Designing a nanobody against a Pseudoalteromonas response regulator receiver protein

Target sequence: MIKKTLLSLGCILALSSFGAFASGKWHTSKINSVYPTSQGGFVLTFKTNAPDCSQAINAVNKYHYVEVNKHSMTIEGANKIYSLALMAAASGKAMSFYYDSTSDKCYINRAHVQF

Starting nanobody, numbered sequentially along the chain: DVQLVESGGGLVQAGGSLRLSCAASGFTFSNYIMYWGRQAPGKGREWVSGINNDGDITAYASSVKGRFTISRDNAKNTLYLQMNNLKPEDTALYYCVKLLFPVDGPPSDDGDDFYWGQGTQVTVSS

Predicted starting complex, target first:
């Protein structure tokens, strides 16, 4: 019994070391623009560029997309982030956002505003 | 009518400097992201630099970063490109470029969202 329990613990530890890597980055800035689209998503730009958002030079202000049914984004998730973005923009507060630094869309999946 | 009138091009020795200007009219200049583009002989158009409407965020092609400086004067409706340490490979027709539409947003589906001026020639001799 004890040897089987130790082998189970060893397997559990090995499985936990295969956990997902964090692929996103956090950036914090005041919002520059909010641009909703007819597909139910939107695009944000910020007063400061996220340093790991790699886009072509013609994206002077980097574009951060939220696209419904892409990048694991639901319409409910998009609407919640949109509401938070409108509040941050209207109140002049910075928004912290978690974006995909490996995508040329620099997708936002999470956002946060500190009051 | 939108007009972009570039000036300040010319012939210069390698290592020299030039300052390009673009006089803009027919639109509210301070509402637009502005760009410099160029086309070398026998090559396609390429982006050189861009600047946001307020002038506080700039972008540069890797080939010109550290040598070229984009700026704007919104009171004078003028875009600038200071070009230092010029190289023969900088020889091109340089264009002032504006977004076709007035909104600061991502490009449309077709990619032809830009108004290009007539250009000013820059020739760098070795």
């Amino acid at each position: 019994m004890i040897k089987k329990t130790l082998l189970s613990l060893g397997c559990i530890l090995a499985l936990s070391s295969f956990g997902a890597f964090a692929s996103g980055k956090w950036h914090t800035s005041k919002i520059n623009s909010v641009y909703p689209t007819s597909q139910g998503g939107f695009v944000l730009t910020f007063k400061t560029n996220a340093p790991d958002c790699s886009q072509a030079i013609n994206a002077v202000n980097k574009y951060h997309y939220v696209e419904v049914n892409k990048h694991s984004m639901t319409i409910e998730g998009a609407n919640k982030i949109y509401s938070l973005a409108l509040m941050a923009a209207a109140s002049g507060k910075a928004m912290s956002f978690y974006y995909d630094s490996t995508s040329d869309k620099c997708y936002i999946n999470r956002a946060h505003v500190q009051f | 009518d939108v007009q972009l009138v570039e000036s300040g091009g010319g012939l210069v020795q390698a290592g020299g400097s030039l300052r390009l200007s673009c006089a803009a009219s027919g639109f509210t200049f301070s509402n637009y992201i502005m760009y410099w583009g160029r086309q070398a002989p026998g090559k396609g158009r390429e982006w050189v630099s861009g600047i946001n409407n307020d002038g506080d965020i700039t972008a540069y092609a890797s080939s010109v970063k550290g040598r070229f400086t984009i700026s704007r004067d919104n009171a004078k409706n003028t875009l600038y490109l200071q070009m230092n340490n010029l190289k023969p490979e900088d020889t091109a027709l340089y264009y002032c470029v504006k977004l076709l539409f007035p909104v600061d947003g991502p490009p449309s589906d077709d990619g032809d969202d830009f108004y290009w001026g007539q250009g000013t020639q820059v020739t760098v001799s070795s």

All structures and changes in binding described here are computational predictions, and none has been checked by experiment.

1. What does N52H/I57T do in CDR2? It brings a large predicted loss against the starting design, which remains the baseline. Binder Ile57 lies against target Asn49 and Val60, while binder Asn52 only grazes Val60 and Asn61. The candidate cannot be placed reliably on the target. Threonine offers less nonpolar surface than isoleucine, but the histidine could also be responsible.

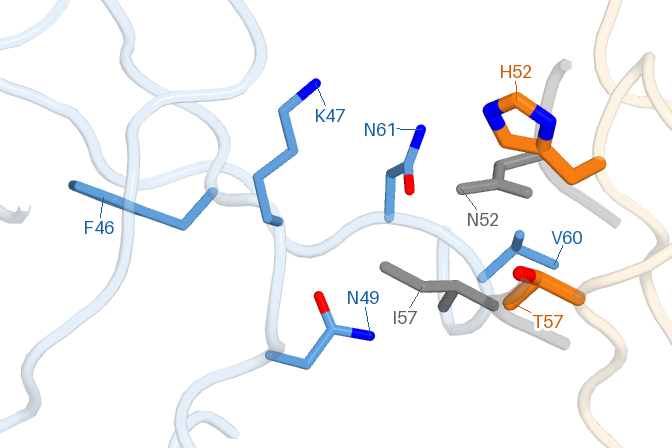
I57T and N52H near target Asn49, Val60 and Asn61, with old side chains gray, new ones orange and target residues blue. Each close-up shows one of several predicted models, with close polar atoms joined by dashes; the text goes by what most predictions agree on, which may be fewer bonds.

2. How does G50T/V103I, spanning CDR2 and CDR3, fare? This candidate comes out far behind in the prediction, with no dependable binding position. In the baseline, binder Gly50 brushes target Val60 and binder Val103 brushes target Tyr35. Both substitutions add bulk, so crowding at either site is plausible.

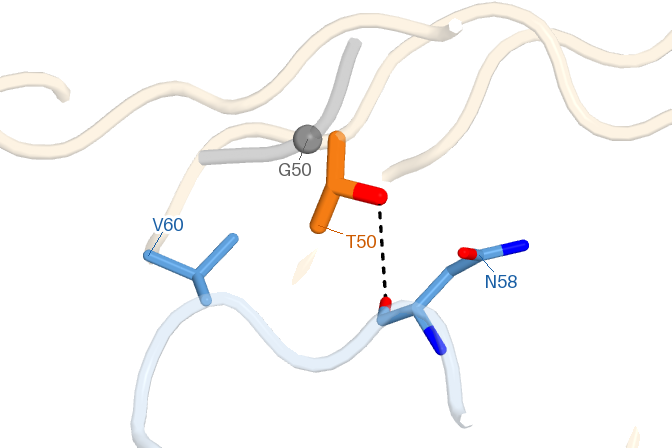
G50T beside target Asn58 and Val60.

3. What follows from P106R/F114D in CDR3? The pair is predicted to be strongly deleterious, and the modelled complex becomes uncertain. Binder Pro106 rests on target Tyr35, Val43 and Tyr63, and binder Phe114 just reaches target Asn58. Two nonpolar rings give way to charges, and the proline's restraint on the loop disappears. Either substitution could account for the result.

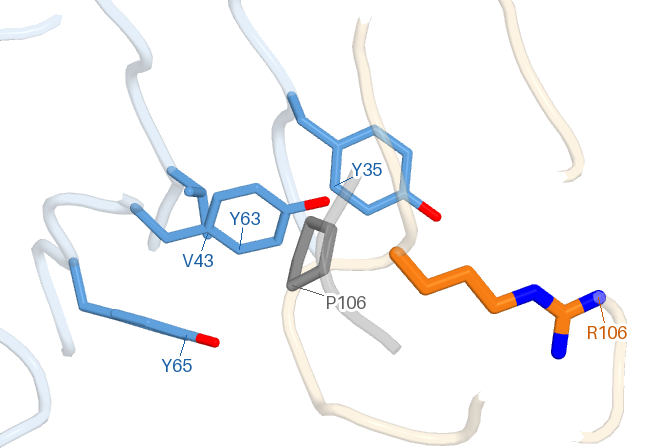
P106R among target Tyr35, Val43, Tyr63 and Tyr65.

4. What is the effect of I51W alone in CDR2? The predicted loss is large. Binder Ile51 has only marginal contact with target Val60, and the tryptophan candidate finds no convincing placement. This position usually faces into a nanobody's core, so the large ring may distort CDR2.

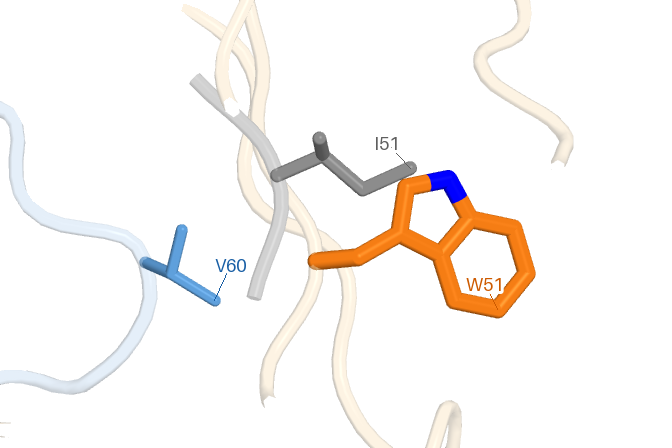
I51W near target Val60.

5. Where does the CDR3 pair P102E/P106K land? It comes out well behind in the prediction and lacks a trustworthy bound model. Binder Pro102 has no consistent target contact, whereas Pro106 sits on the patch of target Tyr35, Val43 and Tyr63. Flexible, charged lysine may suit that patch poorly, and removing two prolines may also loosen the loop.

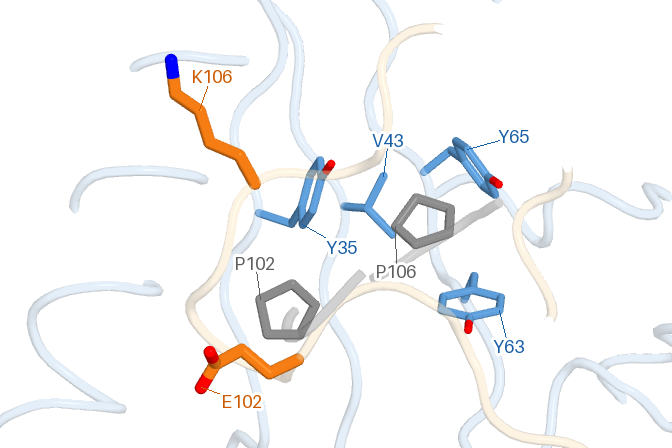
P106K and P102E, overlaid on the earlier design's pose, with target Tyr35, Val43, Tyr63 and Tyr65.

6. How does P107V/F114G in CDR3 compare with the baseline? A large loss is predicted, with the binding position unresolved. Binder Pro107 leans on target Tyr63, a common pairing of proline with an aromatic ring. Valine keeps the nonpolar character but changes the shape, while glycine removes the binder's Phe114 side chain near target Asn58. Their effects cannot be separated.

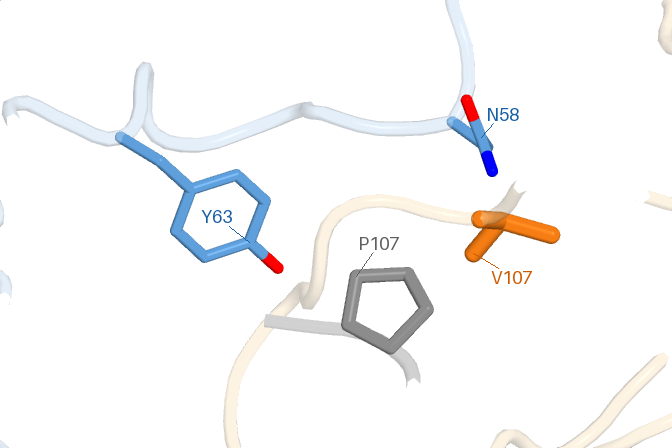
P107V, overlaid on the earlier design's pose, with target Asn58 and Tyr63.

7. What does F114Y do by itself in CDR3? It is predicted to be beneficial and becomes the baseline. Binder Phe114 only skims target Asn58, but Tyr114 forms a hydrogen bond with it. The likely explanation is that tyrosine preserves the ring and adds a hydroxyl within reach of the asparagine's polar groups.

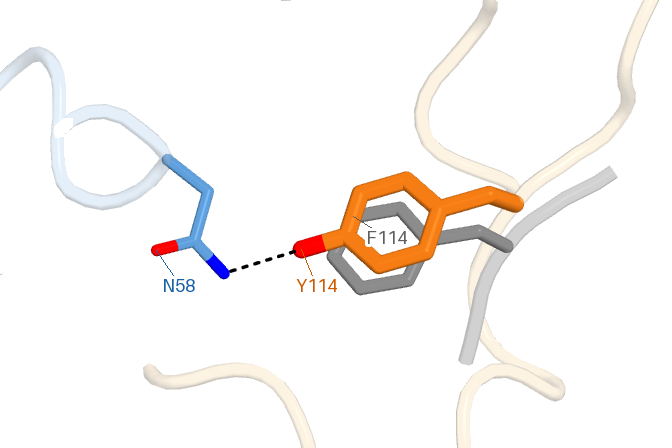
F114Y beside target Asn58.

8. What happens with Y114D at the same position? The candidate falls far behind in the prediction and has no reliable placement. Aspartate can accept hydrogen bonds, but it is charged and much shorter than tyrosine, so it probably cannot reproduce the link to target Asn58. Polarity alone seems insufficient.

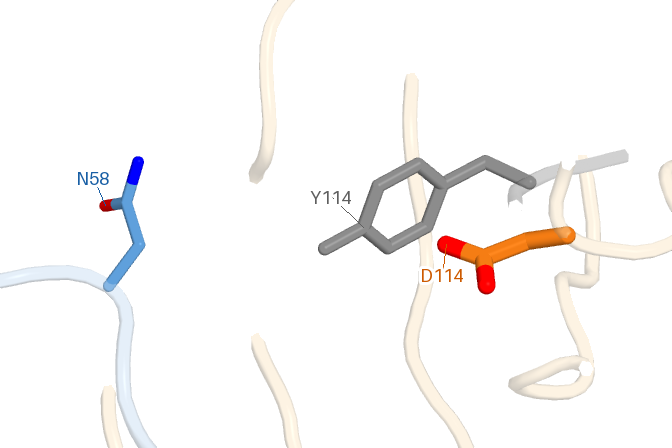
Y114D beside target Asn58.

9. What comes of V103A/P106Y in CDR3? The result is a large predicted loss and an uncertain complex. In this baseline, binder Val103 makes no lasting target contact, while Pro106 lies against target Tyr35 and Tyr63. This is another loss involving Pro106, now with an aromatic replacement. That suggests its compact, rigid ring matters, although each replacement comes with a second substitution.

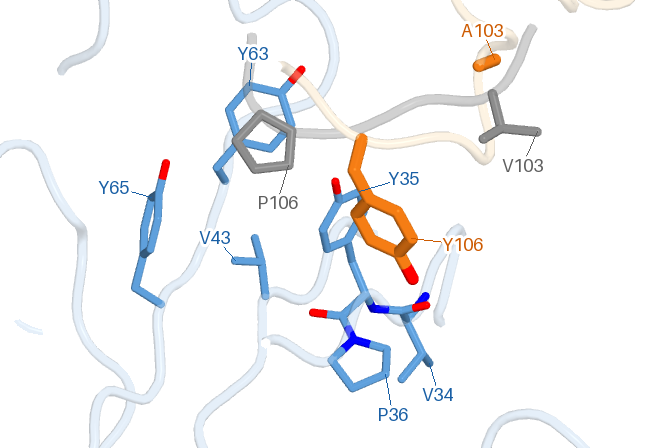
P106Y and V103A, overlaid on the earlier design's pose, with target Tyr35, Val43, Tyr63 and Tyr65.

10. How does Y114L in CDR3 perform? It is predicted to be strongly deleterious, and no clear bound arrangement emerges. Leucine's side chain cannot form the hydrogen bond that binder Tyr114 makes with target Asn58. Since phenylalanine does support a modelled complex, the aromatic ring probably matters as well as the hydroxyl.

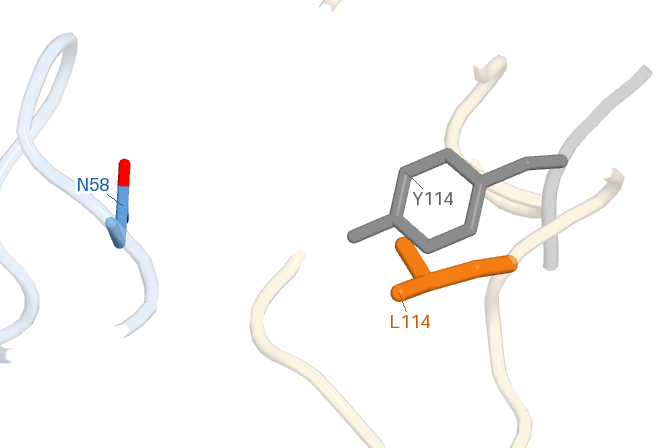
Y114L beside target Asn58.

11. What about I51M in CDR2 with D104L in CDR3? I51M/D104L comes out far behind in the prediction, without a credible placement. In the baseline, binder Asp104 hydrogen-bonds to target Asn32 and Tyr63 and touches Asn61. Leucine may fit badly among these polar groups. Methionine also replaces binder Ile51, near target Val60 and already sensitive to substitution, so the cause remains open.

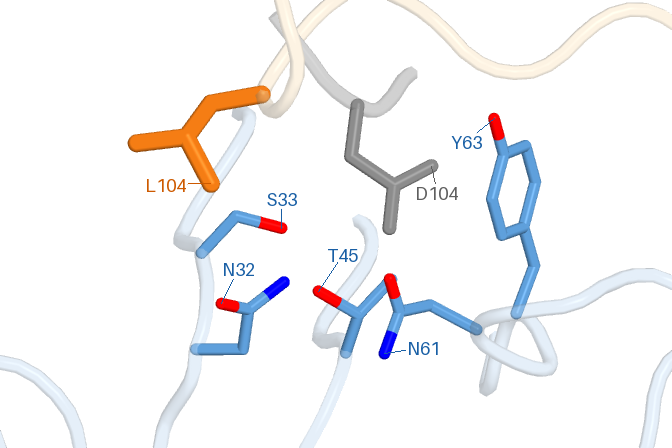
D104L among target Asn32, Ser33, Thr45, Asn61 and Tyr63.

12. What does A59T/G105I, in CDR2 and CDR3 respectively, do? It gives a predicted gain and becomes the baseline. Binder Thr59 keeps alanine's contact with target Ile57 and adds a hydrogen bond to that residue's backbone. Binder Ile105 retains glycine's backbone hydrogen bond to target Tyr63 and gains nonpolar contact with target Tyr35. Binder Asp104 now also presses against target Thr45. Both substitutions plausibly help, but neither is tested alone.

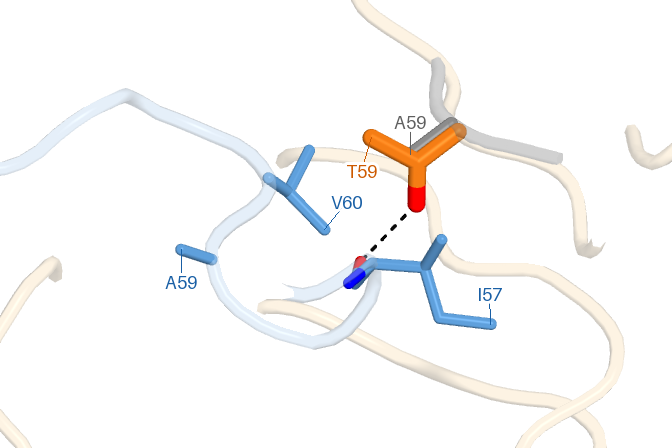
A59T beside target Ile57, Ala59 and Val60.

13. How does I33H/Y35H in CDR1 turn out? The prediction shows a large loss and no well-defined complex. Binder Ile33 and binder Tyr35 both cover target Val60, and that tyrosine also lies against target Asn58 and hydrogen-bonds to its backbone. Two histidines probably make a poorer nonpolar cover, and histidine may be too short to preserve the bond.

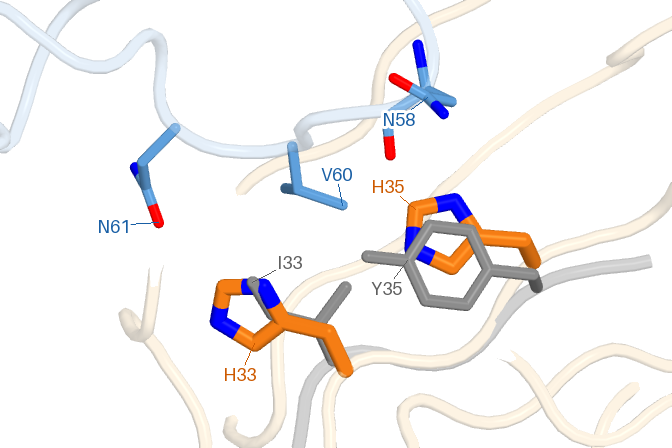
Y35H and I33H near target Asn58, Val60 and Asn61.

14. What is the effect of L100R/D104G in CDR3? The candidate comes out ahead in the prediction and becomes the baseline. Neither leucine nor arginine at binder position 100 contacts the target consistently. Binder Gly104 gives up aspartate's hydrogen bonds to target Asn32 and Thr45 and only grazes Ser33, Tyr35, Thr45 and Tyr63. Binder Ile105 loses its backbone bond to target Tyr63, while binder Thr59 gains contact with target Val60. These contacts do not readily explain the gain. Glycine may let the loop settle in a way leucine would not, or the altered charge may help.

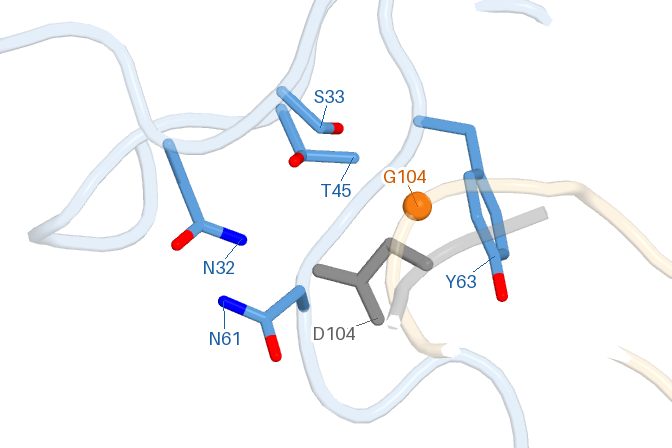
D104G among target Asn32, Ser33, Thr45, Asn61 and Tyr63.

15. What does N52W/I105V, in CDR2 and CDR3 respectively, do? It is predicted to be strongly deleterious, so the baseline stands. Binder Trp52 lies against target Asn32 and Asn61, where asparagine only brushed Val60 and Asn61. Binder Val105 still touches target Tyr35. The contacts leave the loss unexplained, and they show that a fuller-looking interface need not mean better predicted binding.

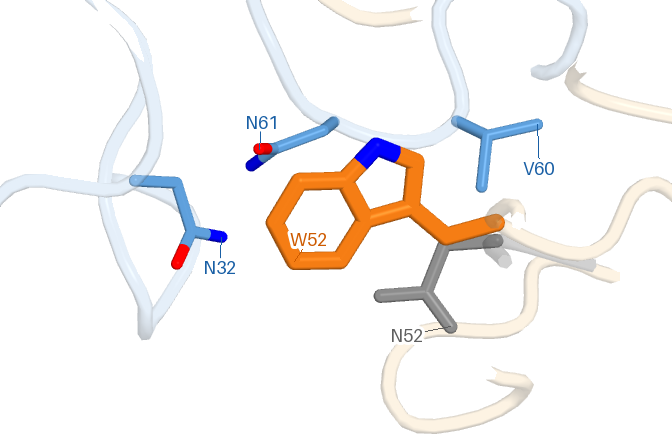
N52W near target Asn32, Val60 and Asn61.

The best design overall is candidate 14, which carries A59T/L100R/D104G/G105I/F114Y. It comes out far ahead of the starting nanobody in the prediction, with moderate confidence in the modelled interface.

Final sequence: DVQLVESGGGLVQAGGSLRLSCAASGFTFSNYIMYWGRQAPGKGREWVSGINNDGDITTYASSVKGRFTISRDNAKNTLYLQMNNLKPEDTALYYCVKLRFPVGIPPSDDGDDYYWGQGTQVTVSS

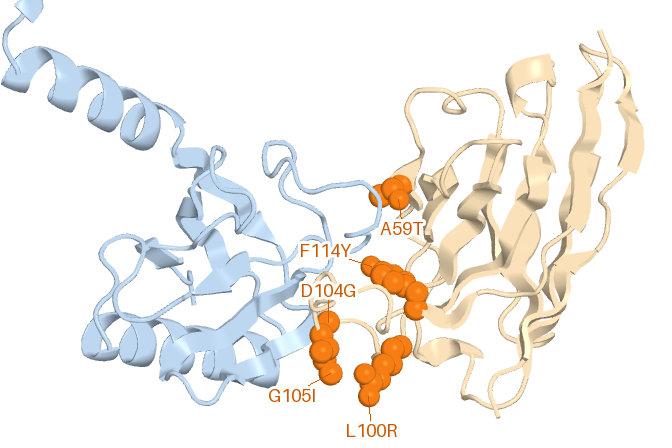
The whole final complex, with the target pale blue, the binder pale orange and side chains that differ from the start as orange spheres.

For this target, the predictions favor covering two areas. The first is the loop bearing target Ile57, Asn58 and Val60. Binder Ile33, Tyr35, Ile57 and framework Trp47 supply nonpolar and aromatic surface there, while binder Tyr35, Thr59 and Tyr114 supply hydrogen bonds through side chains that all carry hydroxyls. Tyrosine at 114 has the clearest support because it is tested alone. The second area is the aromatic patch of target Tyr35, Tyr63 and Tyr65, which is met by the binder's nonpolar Ile105 and rigid Pro106 and Pro107. Glycine at binder position 104 is favored together with Arg100, so the aspartate's hydrogen bonds appear dispensable.

The predictions argue most directly against tryptophan at binder position 51 and aspartate or leucine at 114. Less certainly, because the substitutions come in pairs, they discourage replacing Pro106 or Pro107, enlarging residues 50 or 52, placing leucine at 104, and putting more polar side chains at 33, 35 or 57.